Researcher: Which surface does our minibinder cover on this DUF4433 domain-containing protein from Hyphomicrobiales?

Target: MPIPAQPKIYHIVHVDNLASIVKDGFLWPDAVMVKRQGAAVIGNNEIKMDRLHLPVDCHPGTCVGDYVPFYLCPRSVMLYVISKRNNPNVPYRDGQGPVVHLMADMREVVEWASRIERKWAFTDINAANRAADFYDDLARLDQLNWDAITTRQWMSCRDHKMAEFLMHEGFPWKLIRGIGVQSEKIGARAMAAFGANTHRPPVRVKREWYY

Starting binder: MTNEEFQKKYKFLEELREKYGVDNVISLEEFIYFMDPKDPLSFEEIEEKYLKNLEKYKKKIKKQ

Modeller: It covers a hydrophobic patch formed by the target's I47, M78, V81 and M162, along with charged neighbours and the loop from D124 to D133. The structures and binding effects I describe are all computed, and none is measured.

Researcher: Take that binder as the template, meaning our best design so far. What does the mutation K60→Y do?

Modeller: The modelled interface deteriorates sharply. K60, in the binder's third helix, forms a salt bridge with the target's D57 and hydrogen bonds to the backbone of R130 and A132. The mutant has no reliable placement, plausibly because tyrosine lacks lysine's charge and flexible reach.

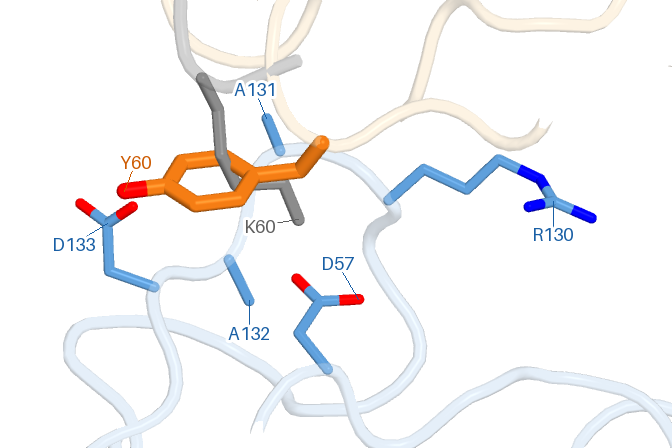
K60→Y overlaid on the template's pose near target D57, R130 and A132, with the old side chain gray, the new one orange and target residues blue. Here and below, any dashes link polar atoms that lie close in one sampled model; a bond that most other predictions lack is treated as absent in the text.

Researcher: And E30→T, in the second helix?

Modeller: This mutant's modelled interface deteriorates. Glutamate lies against the target's N126 and N129 and hydrogen bonds to N129, whereas threonine meets only M162. Losing that reach seems to outweigh removing a negative charge near the target's D159.

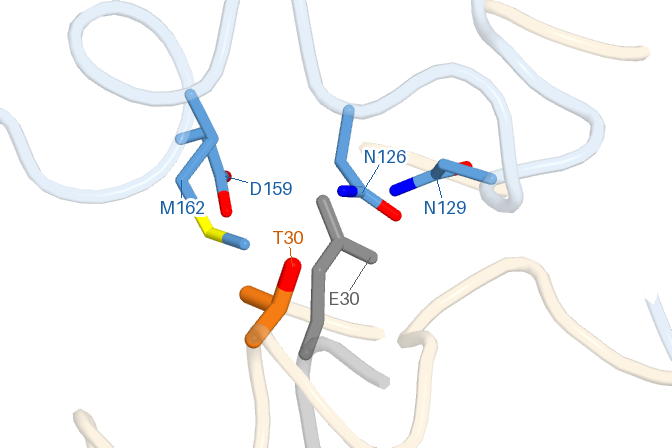
E30→T beside target N126, N129, D159 and M162.

Researcher: What about L28→K+F34→Y, in the same helix?

Modeller: The modelled interface improves, and this becomes the template. Position 28 trades contact with the target's E46 and I47 for a salt bridge with D50. Position 34 gives up M162 and a backbone hydrogen bond to R158, but stays against R158 and D159 and now hydrogen bonds to D159. Both mutations offer partners to acidic residues, though neither can be credited alone.

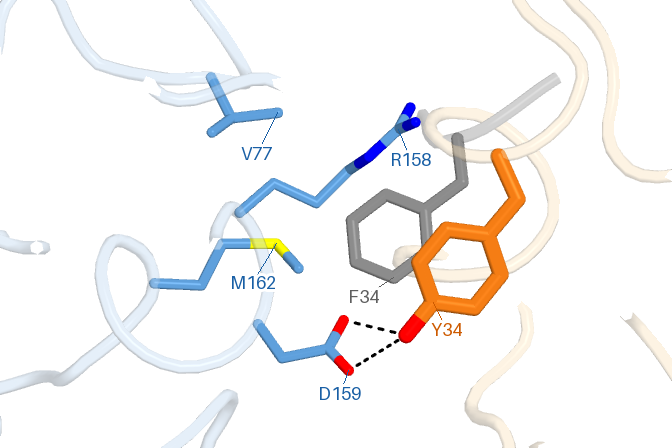
F34→Y beside target R158, D159 and M162.

Researcher: Suppose we then make K28→L+Y34→Q.

Modeller: The modelled interface deteriorates. Leucine returns to the target's E46 and I47, giving up the D50 salt bridge. Glutamine still hydrogen bonds to D159, so that bond alone appears insufficient. The cost could come from the missing charge, the missing ring or both.

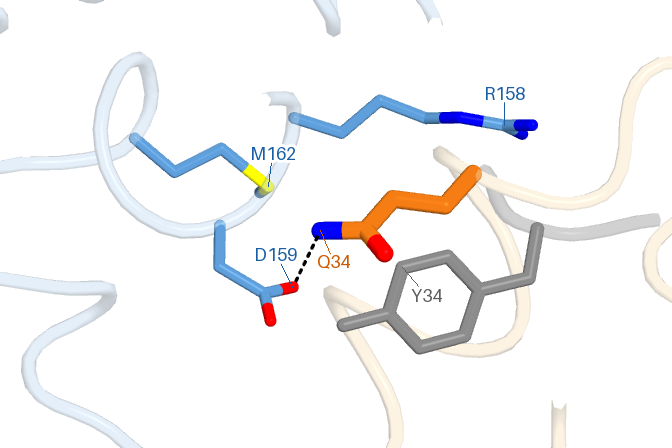
Y34→Q beside target R158, D159 and M162.

Researcher: How does D36→S fare, in the loop after that helix?

Modeller: The modelled interface holds about level, so the template stays. A hydrogen bond to the target's Y80 gives way to one with N87, apparently an even exchange.

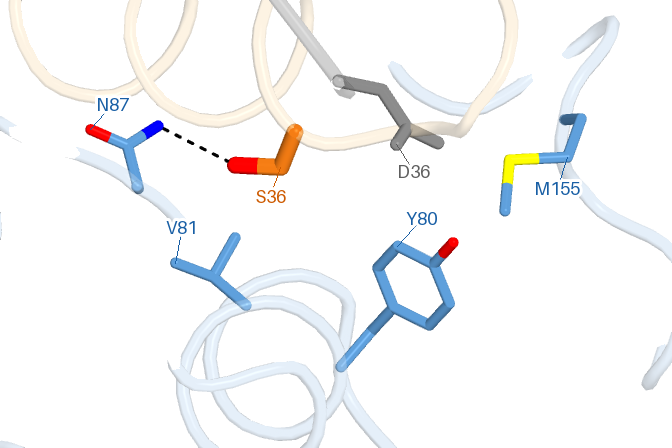
D36→S near target Y80 and N87.

Researcher: Back in the second helix, what happens with Y33→A?

Modeller: It improves the modelled interface and joins K28 and Y34 in the template. Tyrosine rests against the target's V77, M78, V81 and M162, while alanine keeps only the backbone hydrogen bond to R158. Meanwhile the binder's I32 gains contact with V81, K28 with E46, and E29 with N126. My inference is that removing the bulky ring lets the helix settle more comfortably.

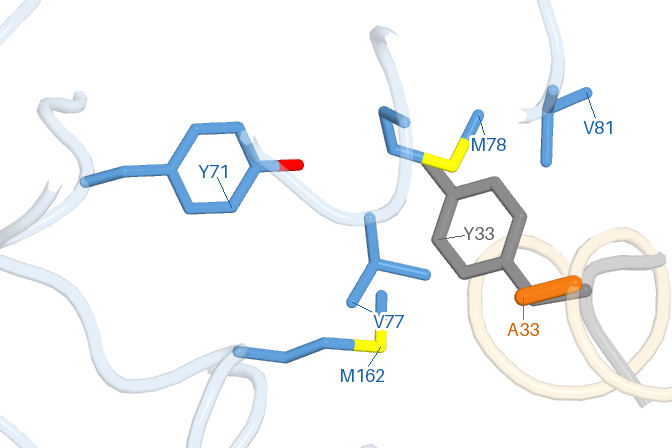
Y33→A facing target V77, M78, V81 and M162.

Researcher: What of D23→S+K38→D, both in loops?

Modeller: Here the modelled interface deteriorates severely. D23 holds the target's R130 through a salt bridge and a backbone hydrogen bond, while K38 sits near the similarly charged K84. Neither replacement keeps a stable contact, and the binder's K28, E30 and I32 also lose contacts. This pair alone cannot tell us which mutation is responsible.

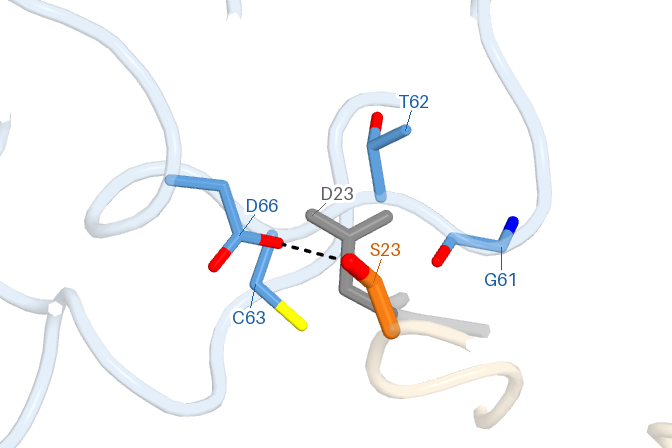
D23→S with the old binder overlaid on the new pose, near target G61, T62, C63 and D66.

Researcher: And the loop mutation P37→S?

Modeller: There is a steep deterioration in the modelled interface. Proline rests against the target's N86, and with serine the binder has no dependable pose. One contact hardly explains so much, but proline also restricts the backbone and may hold this loop in shape.

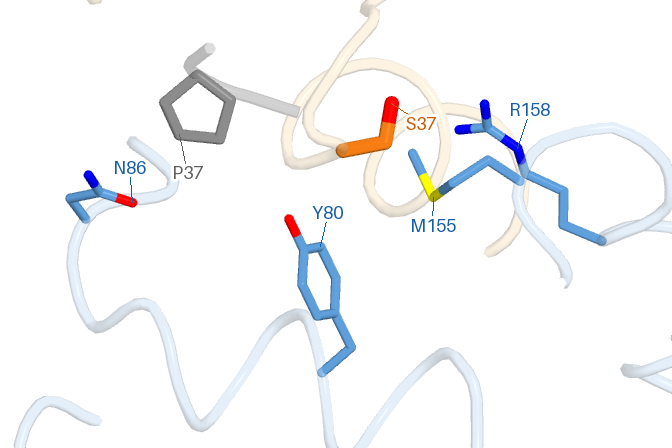
P37→S overlaid on the template's pose near target Y80, N86 and R158.

Researcher: How about K60→N?

Modeller: The modelled interface deteriorates badly, leaving the placement uncertain. Asparagine can donate hydrogen bonds, but it is short and neutral. Together with the tyrosine result, this suggests that the target's D57 and the backbone at R130 and A132 favor a long, positive side chain.

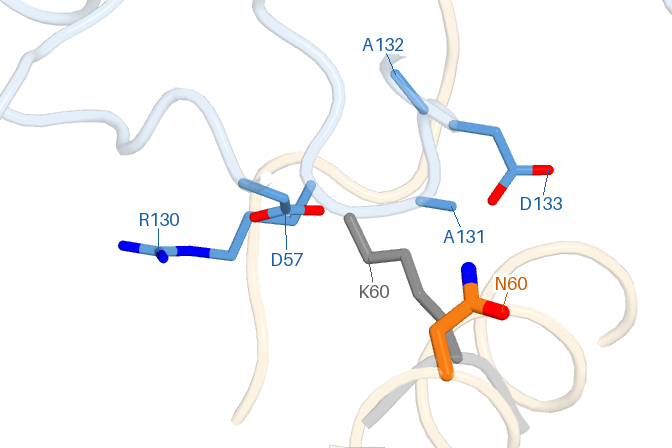
K60→N overlaid on the template's pose near target D57, R130 and A132.

Researcher: What comes of E30→N+Y57→E?

Modeller: Deterioration of the modelled interface is severe, and no trustworthy pose emerges. The template's E30 reaches the target's N126, N129 and M162, while Y57, in the third helix, lies against R130 and A131. Shortening one and stripping the ring from the other may loosen the hold on that target loop, but their shares cannot be separated.

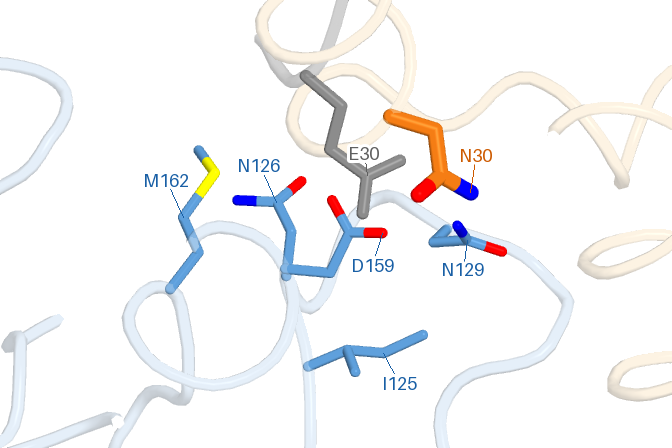
E30→N overlaid on the template's pose near target N126, N129 and M162.

Researcher: What does D23→S do alone?

Modeller: The modelled interface deteriorates sharply, with no reliable placement. Serine cannot form aspartate's salt bridge with the target's R130, which may contribute. In this template, the drop does not require a mutation at binder position 38.

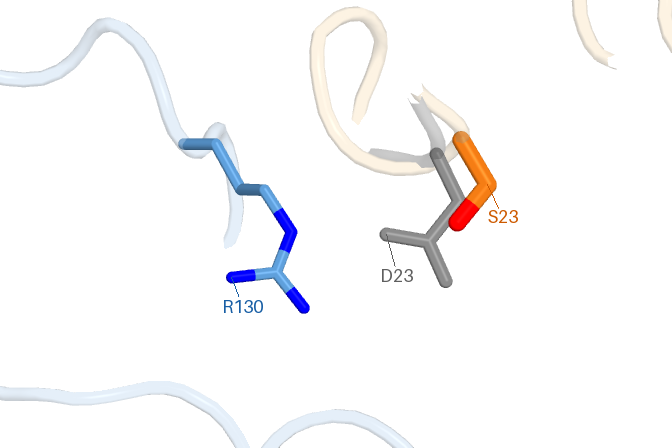
D23→S overlaid on the template's pose beside target R130.

Researcher: And I26→T, in that same loop?

Modeller: It makes the modelled interface deteriorate. Either side chain only grazes the target's N129, so direct contact explains little. The binder's S27 gains contact with N129, but D23 loses its backbone hydrogen bond to R130. Isoleucine may help support the loop's shape.

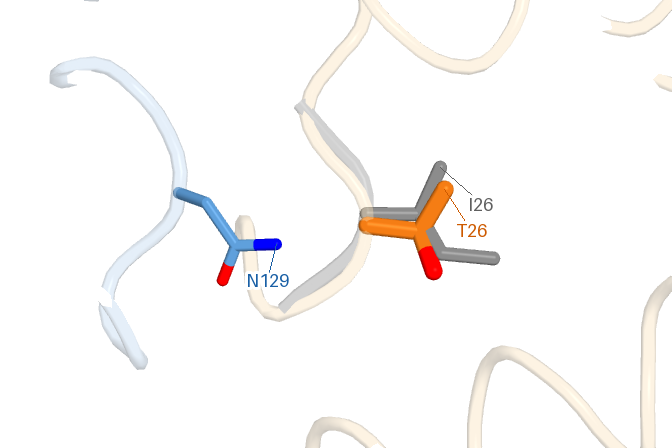
I26→T near target N129.

Researcher: What does D36→S do now that the template carries A33?

Modeller: The modelled interface is essentially unchanged. Serine leaves the target's Y80, touches V81 and hydrogen bonds to N87. The binder's D23 also loses its salt bridge with R130 at no evident cost, so that bridge is not always needed.

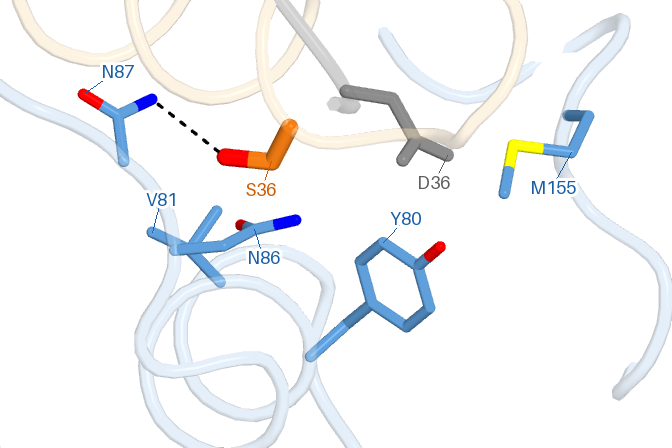
D36→S among target Y80, V81 and N87.

Researcher: How does K38→D+K56→R compare?

Modeller: It leaves the modelled interface about where it is. D38 replaces a like-charge pairing with a salt bridge to the target's K84. In the third helix, arginine preserves lysine's salt bridges with the target's D124 and D133 and its backbone hydrogen bond to A131. The added bridge brings no visible gain, perhaps because it competes with water, and the template stays.

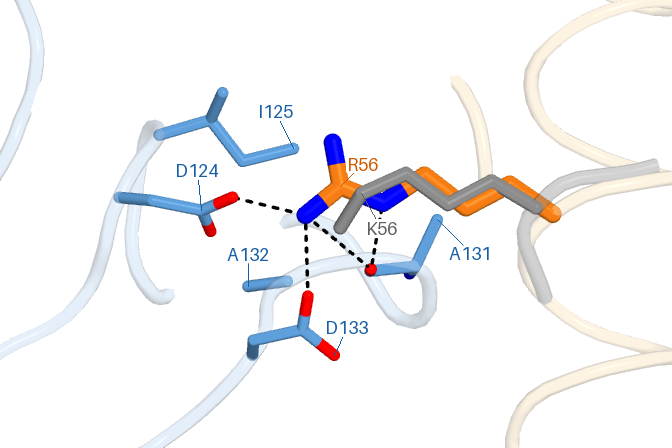
K56→R beside target D124, A131 and D133.

Researcher: And A33→S?

Modeller: The modelled interface barely moves. Serine keeps the backbone hydrogen bond to the target's R158 and adds no contact. That fits the idea that small size is what suits this position.

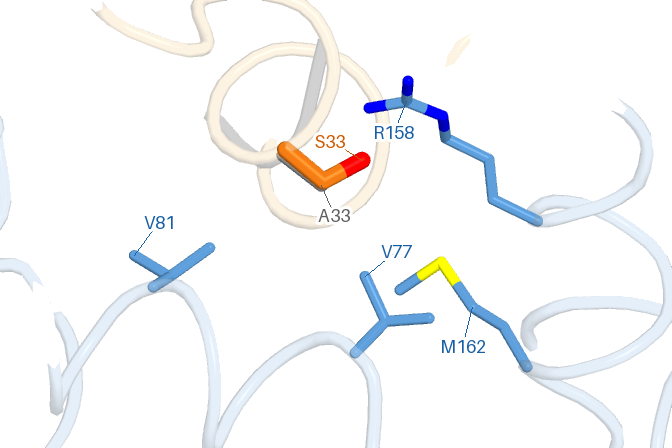
A33→S near target V81, R158 and M162.

Researcher: What about D23→S+K56→R?

Modeller: The modelled interface stays about level with the template's. S23 loses the salt bridge to the target's R130 but keeps the backbone hydrogen bond, and R56 maintains lysine's contacts. So serine at position 23 is tolerated here, despite its large cost in the other mutants. Arginine might steady the pose, but the contacts do not show how.

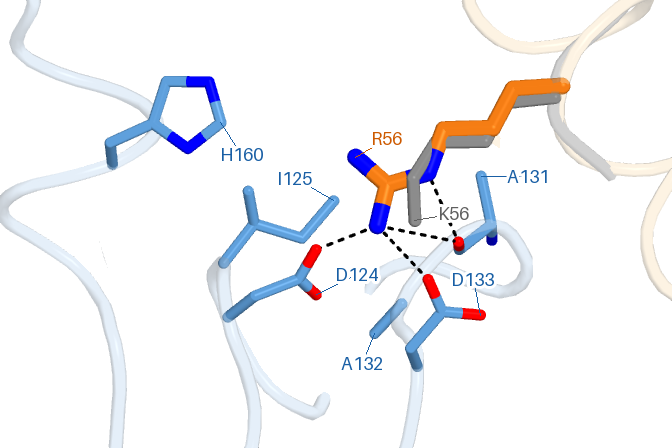
K56→R near target D124, A131, D133 and H160.

Researcher: Which design comes out best, and what does this target want?

Modeller: The best carries L28→K+Y33→A+F34→Y, with a confidently predicted interface that improves on the starting one.

Final binder: MTNEEFQKKYKFLEELREKYGVDNVISKEEFIAYMDPKDPLSFEEIEEKYLKNLEKYKKKIKKQ

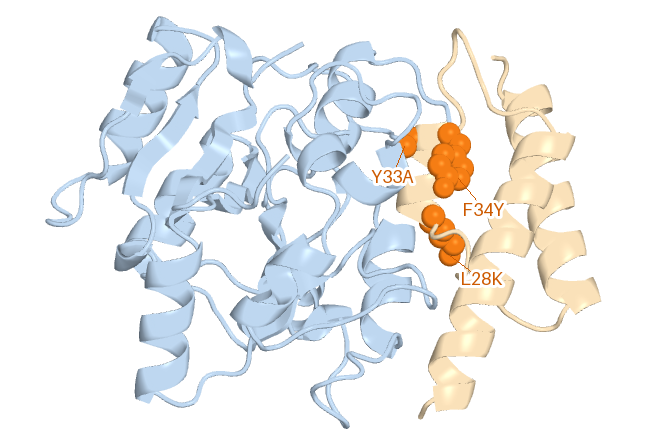
The final complex, with the target pale blue, the binder pale orange and side chains that differ from the start as orange spheres.

Modeller: In the binder's second helix, the predictions favor a small residue at 33, long E30 against the target's N129, and the pairing of positive K28 at D50 with Y34 at D159. The binder's E29 also forms a salt bridge with the target's R51, and I32 supplies hydrophobic packing, though neither is varied here.

Around the target's D124 to D133 loop, they favor lysine at binder position 60, with lysine or arginine at 56. Keeping the binder's Y57 and D23 is the cautious choice, since Y57 changes only within a pair and the effect of replacing D23 depends on context. Binder position 36 accepts aspartate or serine.

The predictions argue against neutral replacements for the binder's K60, shortening E30, a bulky ring at 33, and polar replacements for I26 or P37, which may shape the binder's loops.